Interviewer: How does a nanobody grip a site where greasy helix and strand side chains lie beside serines, a lysine and exposed backbone? The target is a bacterial ABM domain-containing protein.

Target sequence: MNELAAVIPFRAKAGSGEEVARLIASALPHVEDEAGTTTWLVLRSEADPDLIFLVDLFANPESRNAHMSGQAAKLILANVPPLLAESPSIHPATIVARKPASGRGDR

Starting nanobody: QLQLVESGGGLVQAGGSLRLSCTASGSTFVMGWFRQGPGKEREFVAYIFLNDGSLYYADSVKGRFTISRDNAKNTLYLQMNSLKSEDTAVYYCAASIFGQPFHLVWGKGTRVTVSS

Predicted structure:
Amino acid sequence: MNELAAVIPFRAKAGSGEEVARLIASALPHVEDEAGTTTWLVLRSEADPDLIFLVDLFANPESRNAHMSGQAAKLILANVPPLLAESPSIHPATIVARKPASGRGDR
Amino acid sequence: QLQLVESGGGLVQAGGSLRLSCTASGSTFVMGWFRQGPGKEREFVAYIFLNDGSLYYADSVKGRFTISRDNAKNTLYLQMNSLKSEDTAVYYCAASIFGQPFHLVWGKGTRVTVSS
């Protein structure tokens, strides 16, 4: 089965981008407990320091659904929304192409 | 578009109880409460996840507040017991739809004042 993705832009209130990124990243230990979340990236836009992207890959649709109500998602929902300028939207996606990372083995 | 209407706010003495309600105009995935006290940022109070019924509370309200839902009425409740002056705030209902858990829609808020 093909891996699935989600892309979530978080627009922080002016000057809050670093704090938003830090709070989202603090969920990493809970994401490490999720076997079905195969990649999880917290990214800061270089062009706009108050724009944060969360880019996730999942083993299957069930793993993506589980992630959306897991402990990491609950932590983000509790702590991040007060710092946002607008509510984020999740963009579920299929993977069209992928180059595996060097040094971790690729197949 | 999802709409949320809160009610039940008011003036109550410390140690008292109050129940807030929030009615959603459509199906929700998560529903919950945030609050904003005088001079403070909006902070999390409680969530219920409608897919599995799991509950989540801020430490400051755990044991005193109970979140619950009437699925037939699409209505969320917050039972607030043992109220303290620190609980004085505007309480906002928040909810999202299935597939978009982080896209919170907000109610207009209901004011709770706890007098000592």

Designer: It has to cover the nonpolar surface while leaving the polar groups partners for hydrogen bonds. Every structure and binding effect here is computed, not measured. Numbering runs sequentially along each chain, without an antibody scheme. Each variant is compared with the parent sequence, the best binder so far.

Interviewer: I need a binder at least as good as the parent sequence. Does F102→R clear that bar?

Designer: No, it is predicted to fall far short. The binder's F102 nestles among target F10, A73, I76, L77, P88 and I90. Arginine yields no reliable bound structure, probably because this nonpolar pocket cannot compensate for burying a charge.

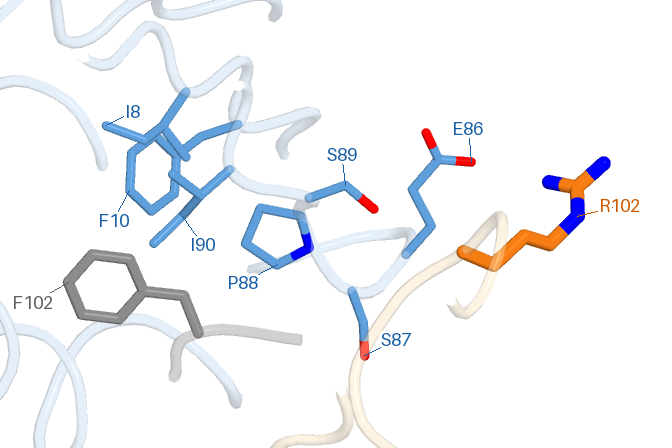
F102→R is laid onto the parent's pose near target F10, P88 and I90, with the old side chain gray, the new one orange and target residues blue. The close-ups each come from a single predicted structure, whose polar contacts are dashed; the text goes by what most predictions agree on, which may be fewer bonds.

Interviewer: Say whether G99→I raises binding.

Designer: It doesn't; predicted binding is about flat. Glycine only grazes target I90, and isoleucine finds no lasting partner, so its added surface seems to go unused. Binder H103 loses two hydrogen bonds without evident cost. Glycine stays.

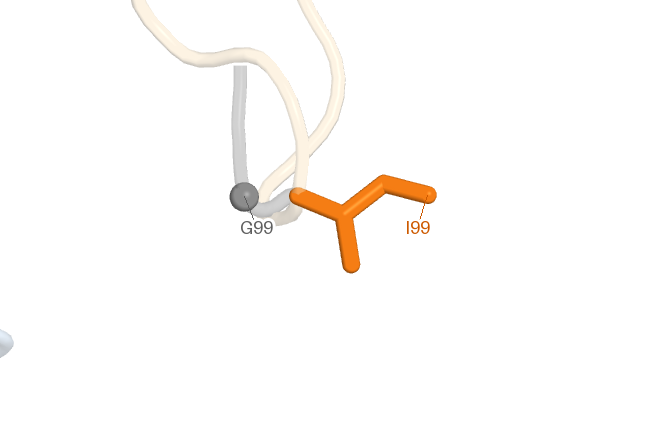
G99→I is shown with no target residue close enough to draw.

Interviewer: Weaker or stronger: the binder with F102→Y?

Designer: Stronger, by prediction, so Y102 enters the parent sequence. Tyrosine keeps the same pocket contacts. Elsewhere, binder V30 reaches target L77 and binder F98 reaches target N65, while binder Y56 leaves target K74. The hydroxyl shows no hydrogen bond, so the gain may come from the interface settling differently.

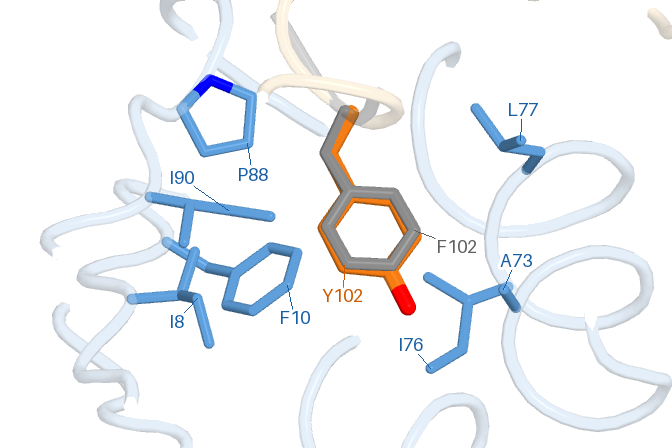
F102→Y is shown among target F10, A73, I76, L77, P88 and I90.

Interviewer: Verdict on L104→Y?

Designer: Severely detrimental in the model. Both residues touch target L77 and P81 and bond through their backbone to target S87, so those contacts don't explain it. The larger ring may displace its neighbours: binder Y47 shifts its hydrogen bond from the target backbone at L77 to K74.

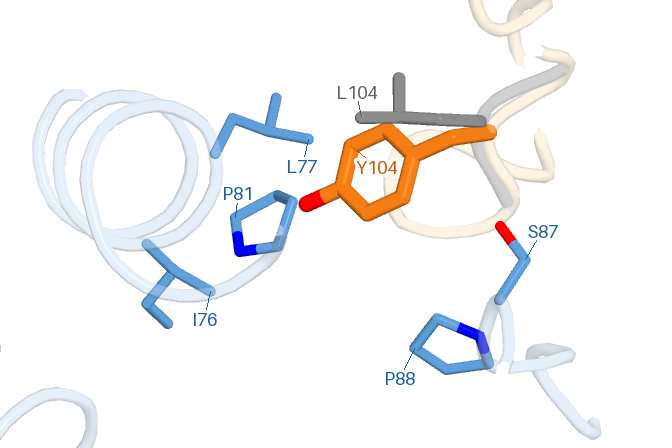
L104→Y appears beside target L77, P81 and S87.

Interviewer: Pick the word for binding with S54→W: stronger or weaker?

Designer: Weaker, as computed. Serine hydrogen-bonds to target K74, whereas tryptophan merely leans against it, and binder Y47 again switches backbone partners. Trading a polar bond for bulk appears to be a poor exchange beside this lysine.

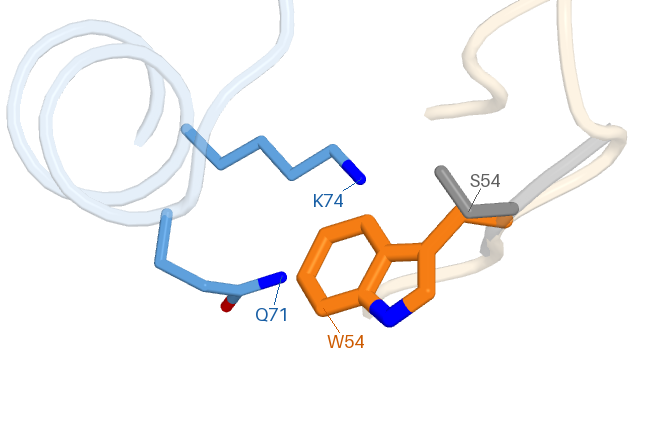
S54→W is shown with target Q71 and K74.

Interviewer: Does the Q100→Y variant at least match the parent sequence?

Designer: No, its predicted binding falls short. Glutamine lies against target S89 and I90 and hydrogen-bonds to the I90 backbone. Tyrosine keeps only the I90 packing, and binder H103 loses bonds to target P88 and S89. The flexible amide probably suits this loop better than a rigid ring.

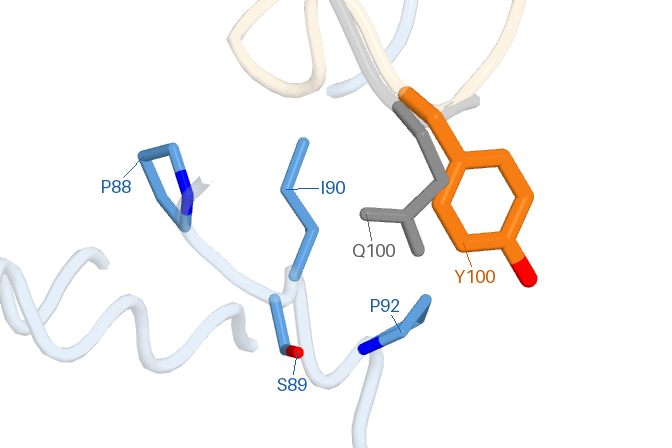
Q100→Y appears alongside target P88, S89, I90 and P92.

Interviewer: Does Y47→W raise binding?

Designer: It doesn't; modelled binding is about level, and Y47 stays. Tryptophan preserves the packing and backbone hydrogen bond at target L77 and adds contact with A78. Binder Y56 gains contacts too, but binder F29, V30 and F49 each give one up, so the changes may cancel.

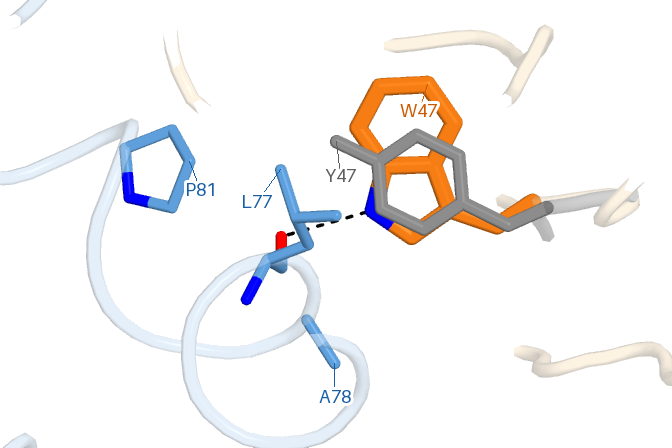
Y47→W is shown near target L77, A78 and P81.

Interviewer: Is the binder weaker or stronger with Y102→W?

Designer: Weaker, according to the prediction. The larger ring reaches target I8 and L54 but leaves P88, while binder F29 and F98 lose their hold on the target helix spanning N65 to S69. The pocket seems to admit tryptophan only at the expense of the surrounding fit.

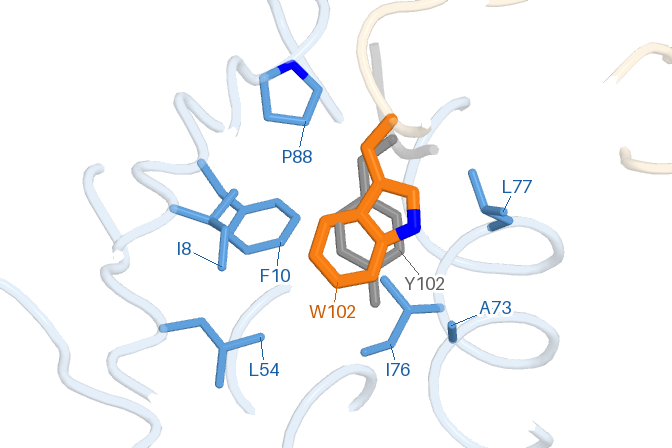
Y102→W appears among target I8, F10, L54, I76 and P88.

Interviewer: Your verdict on F49→S?

Designer: Highly detrimental to predicted binding. The binder's F49 covers target S69, K74 and L77, and with serine the model cannot place the binder with confidence. A small polar side chain presumably leaves too much of that helical surface uncovered.

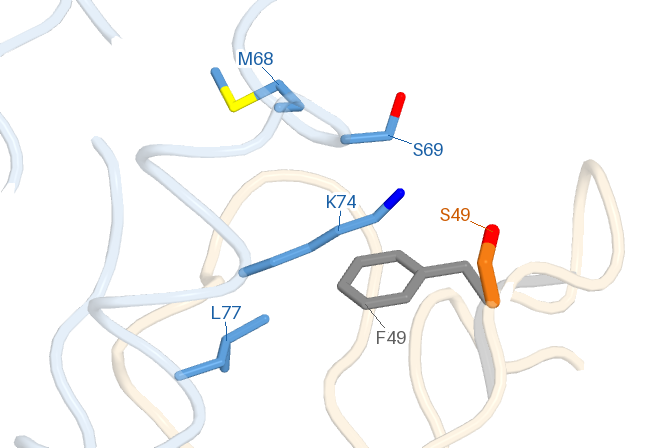
F49→S is laid onto the parent's pose beside target M68, S69, K74 and L77.

Interviewer: Which word fits the F49→L variant, stronger or weaker?

Designer: Weaker, by a large computed margin. Leucine still touches target S69 and K74 but misses L77, and binder Y47 loses its bond to that residue's backbone. Being hydrophobic is apparently not enough without the reach of a ring.

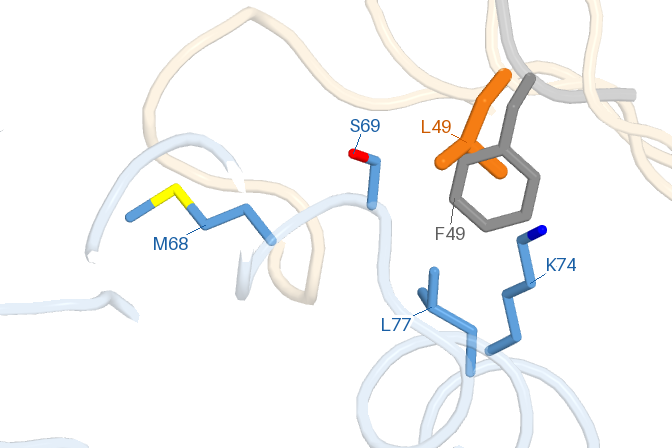
F49→L is shown with target S69, K74 and L77.

Interviewer: With the parent sequence as the bar, does F49→W clear it?

Designer: Yes, it is predicted to surpass it, and W49 is carried forward. Tryptophan retains target S69, K74 and L77 and adds A73. Its broader face plausibly outweighs the losses elsewhere, which include a backbone bond between binder H103 and target P88.

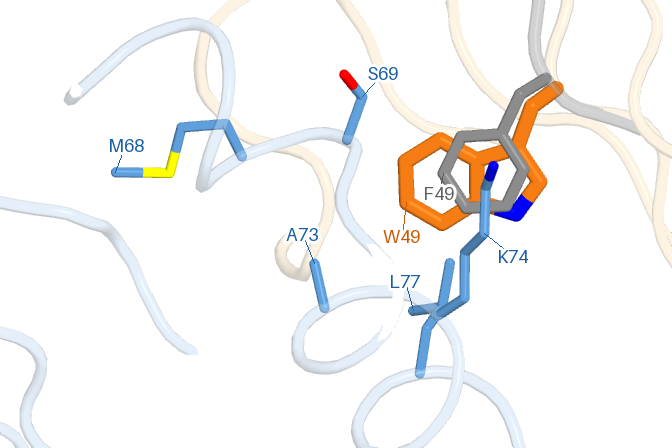
F49→W appears beside target S69, A73, K74 and L77.

Interviewer: Say whether W49→Y raises binding.

Designer: It doesn't; it lowers it in the model. Tyrosine holds target S69 and K74 but lets go of A73 and L77. Leucine also misses L77, which suggests that covering this residue matters more than simply being aromatic.

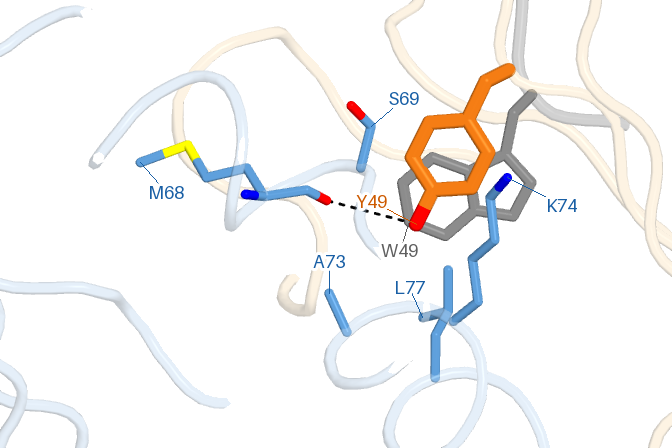
W49→Y is shown near target S69, A73, K74 and L77.

Interviewer: Weaker or stronger with L104→P?

Designer: Far weaker, as predicted. Leucine's packing against target L77 and P81 vanishes, and its backbone bond to target S87 gives way to a glancing contact. Binder F34 also leaves target P81 and P82. Proline has little reach, restricts the backbone and lacks an amide hydrogen, any of which could contribute.

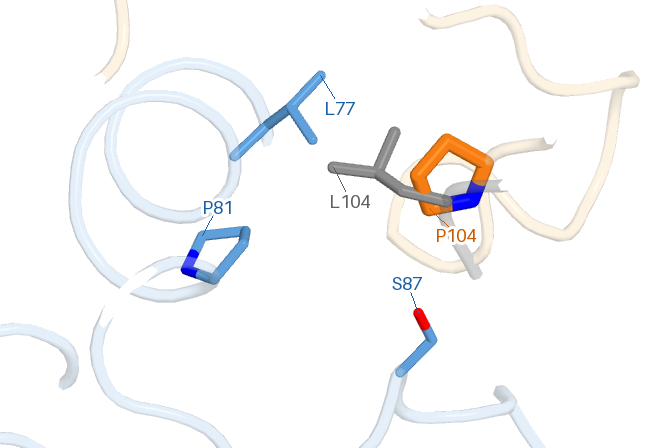
L104→P appears with target L77, P81 and S87.

Interviewer: Verdict on P101→V?

Designer: Beneficial in the prediction, so V101 joins the parent sequence. Proline touches target M68 and I90, valine only M68. Binder H103 gains a bond to the target's S87 backbone, while binder Y102 loses contact with target L77. Removing proline's constraint may let the loop settle better, though the contacts alone don't establish why.

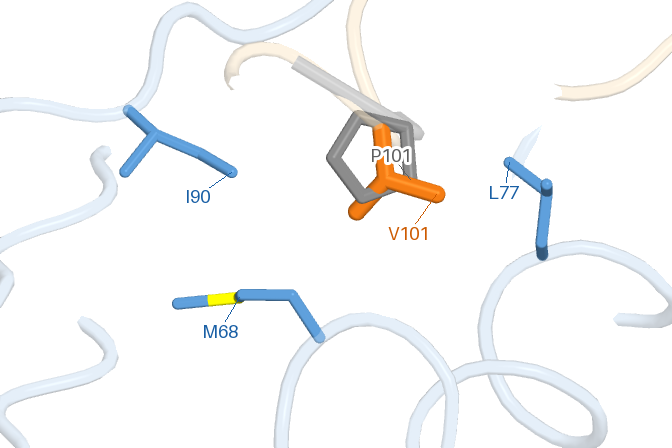
P101→V is shown beside target M68, L77 and I90.

Interviewer: Pick one for Q100→S: stronger or weaker?

Designer: Weaker, in the model. Serine only brushes target I90, losing glutamine's packing and its bond to the target backbone. With tyrosine also falling short, the position seems to need both length and a well-placed polar tip.

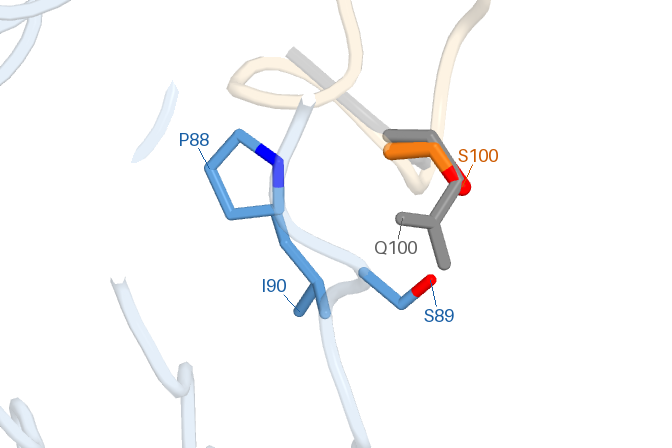
Q100→S appears next to target P88, S89 and I90.

Interviewer: Is the V101→I variant at least as good as the parent sequence?

Designer: No, its computed binding falls short. Both side chains rest on target M68. Binder Y102 regains target L77, and binder H103 trades its bond to target S87 for a backbone bond to P88. These exchanges don't clearly explain the decline.

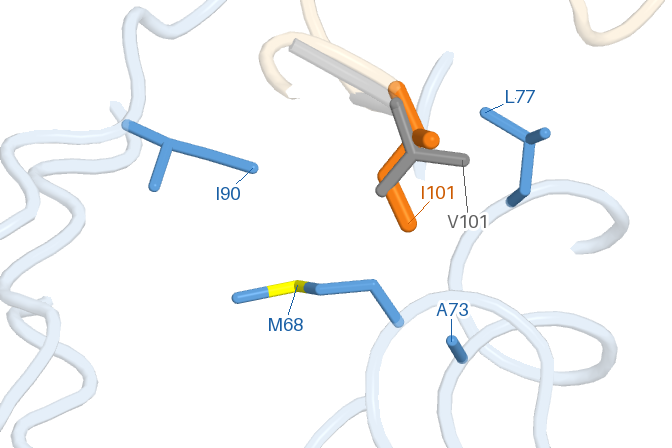
V101→I is shown among target M68, A73, L77 and I90.

Interviewer: Does F98→L raise binding?

Designer: It doesn't; expected binding is about the same, so F98 stays. Phenylalanine now only skims target N65, and leucine makes no consistent contact. Binder H103 loses its bond to target S87 here too, suggesting that this bond alone decides little.

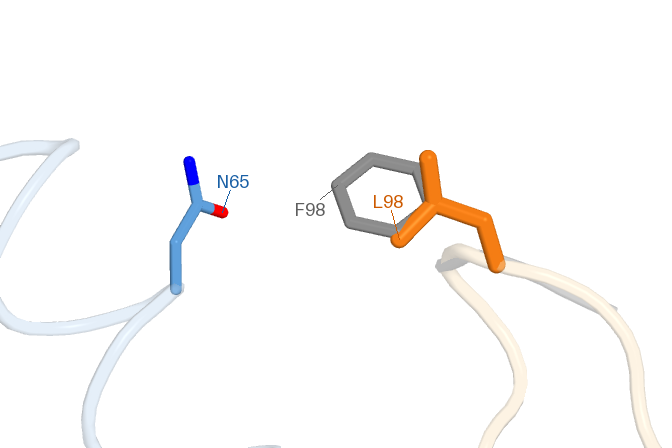
F98→L appears near target N65.

Interviewer: Which design comes out best overall?

Designer: The one carrying F49→W, P101→V and F102→Y. Its predicted binding is far better than the starting nanobody's, and its interface is modelled with confidence.

Final sequence: QLQLVESGGGLVQAGGSLRLSCTASGSTFVMGWFRQGPGKEREFVAYIWLNDGSLYYADSVKGRFTISRDNAKNTLYLQMNSLKSEDTAVYYCAASIFGQVYHLVWGKGTRVTVSS

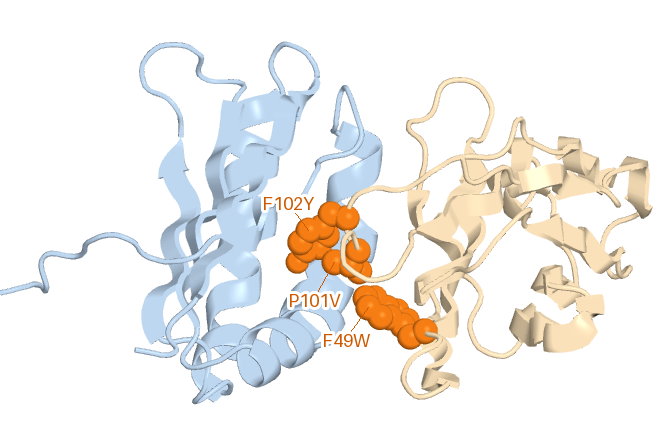
The whole final complex shows the target in pale blue and the binder in pale orange, with side chains that differ from the start as orange spheres.

Interviewer: So what does this target want from a binder?

Designer: The predictions favor two aromatic anchors, each sized to its place. At binder position 102, tyrosine does best in the pocket lined by target F10, I76, P88 and I90. At binder position 49, tryptophan does best across target S69, A73, K74 and L77. Beside them, the binder is best served by leucine at 104, against target L77 and P81, and valine at 101, against target M68.

Around that core, they favor keeping the hydrogen bonds from binder Q100 to the target's I90 backbone and from binder S54 to target K74. Binder position 47 can reach the target's L77 backbone with either tyrosine or tryptophan, and binder H103 lines the target loop from S87 to S89. The edits at binder positions 98 and 99 make little difference.

On the binder, the predictions argue against arginine or tryptophan at 102, side chains at 49 that miss target L77, proline or tyrosine at 104, isoleucine at 101, and replacements at 54 or 100 that give up a hydrogen bond.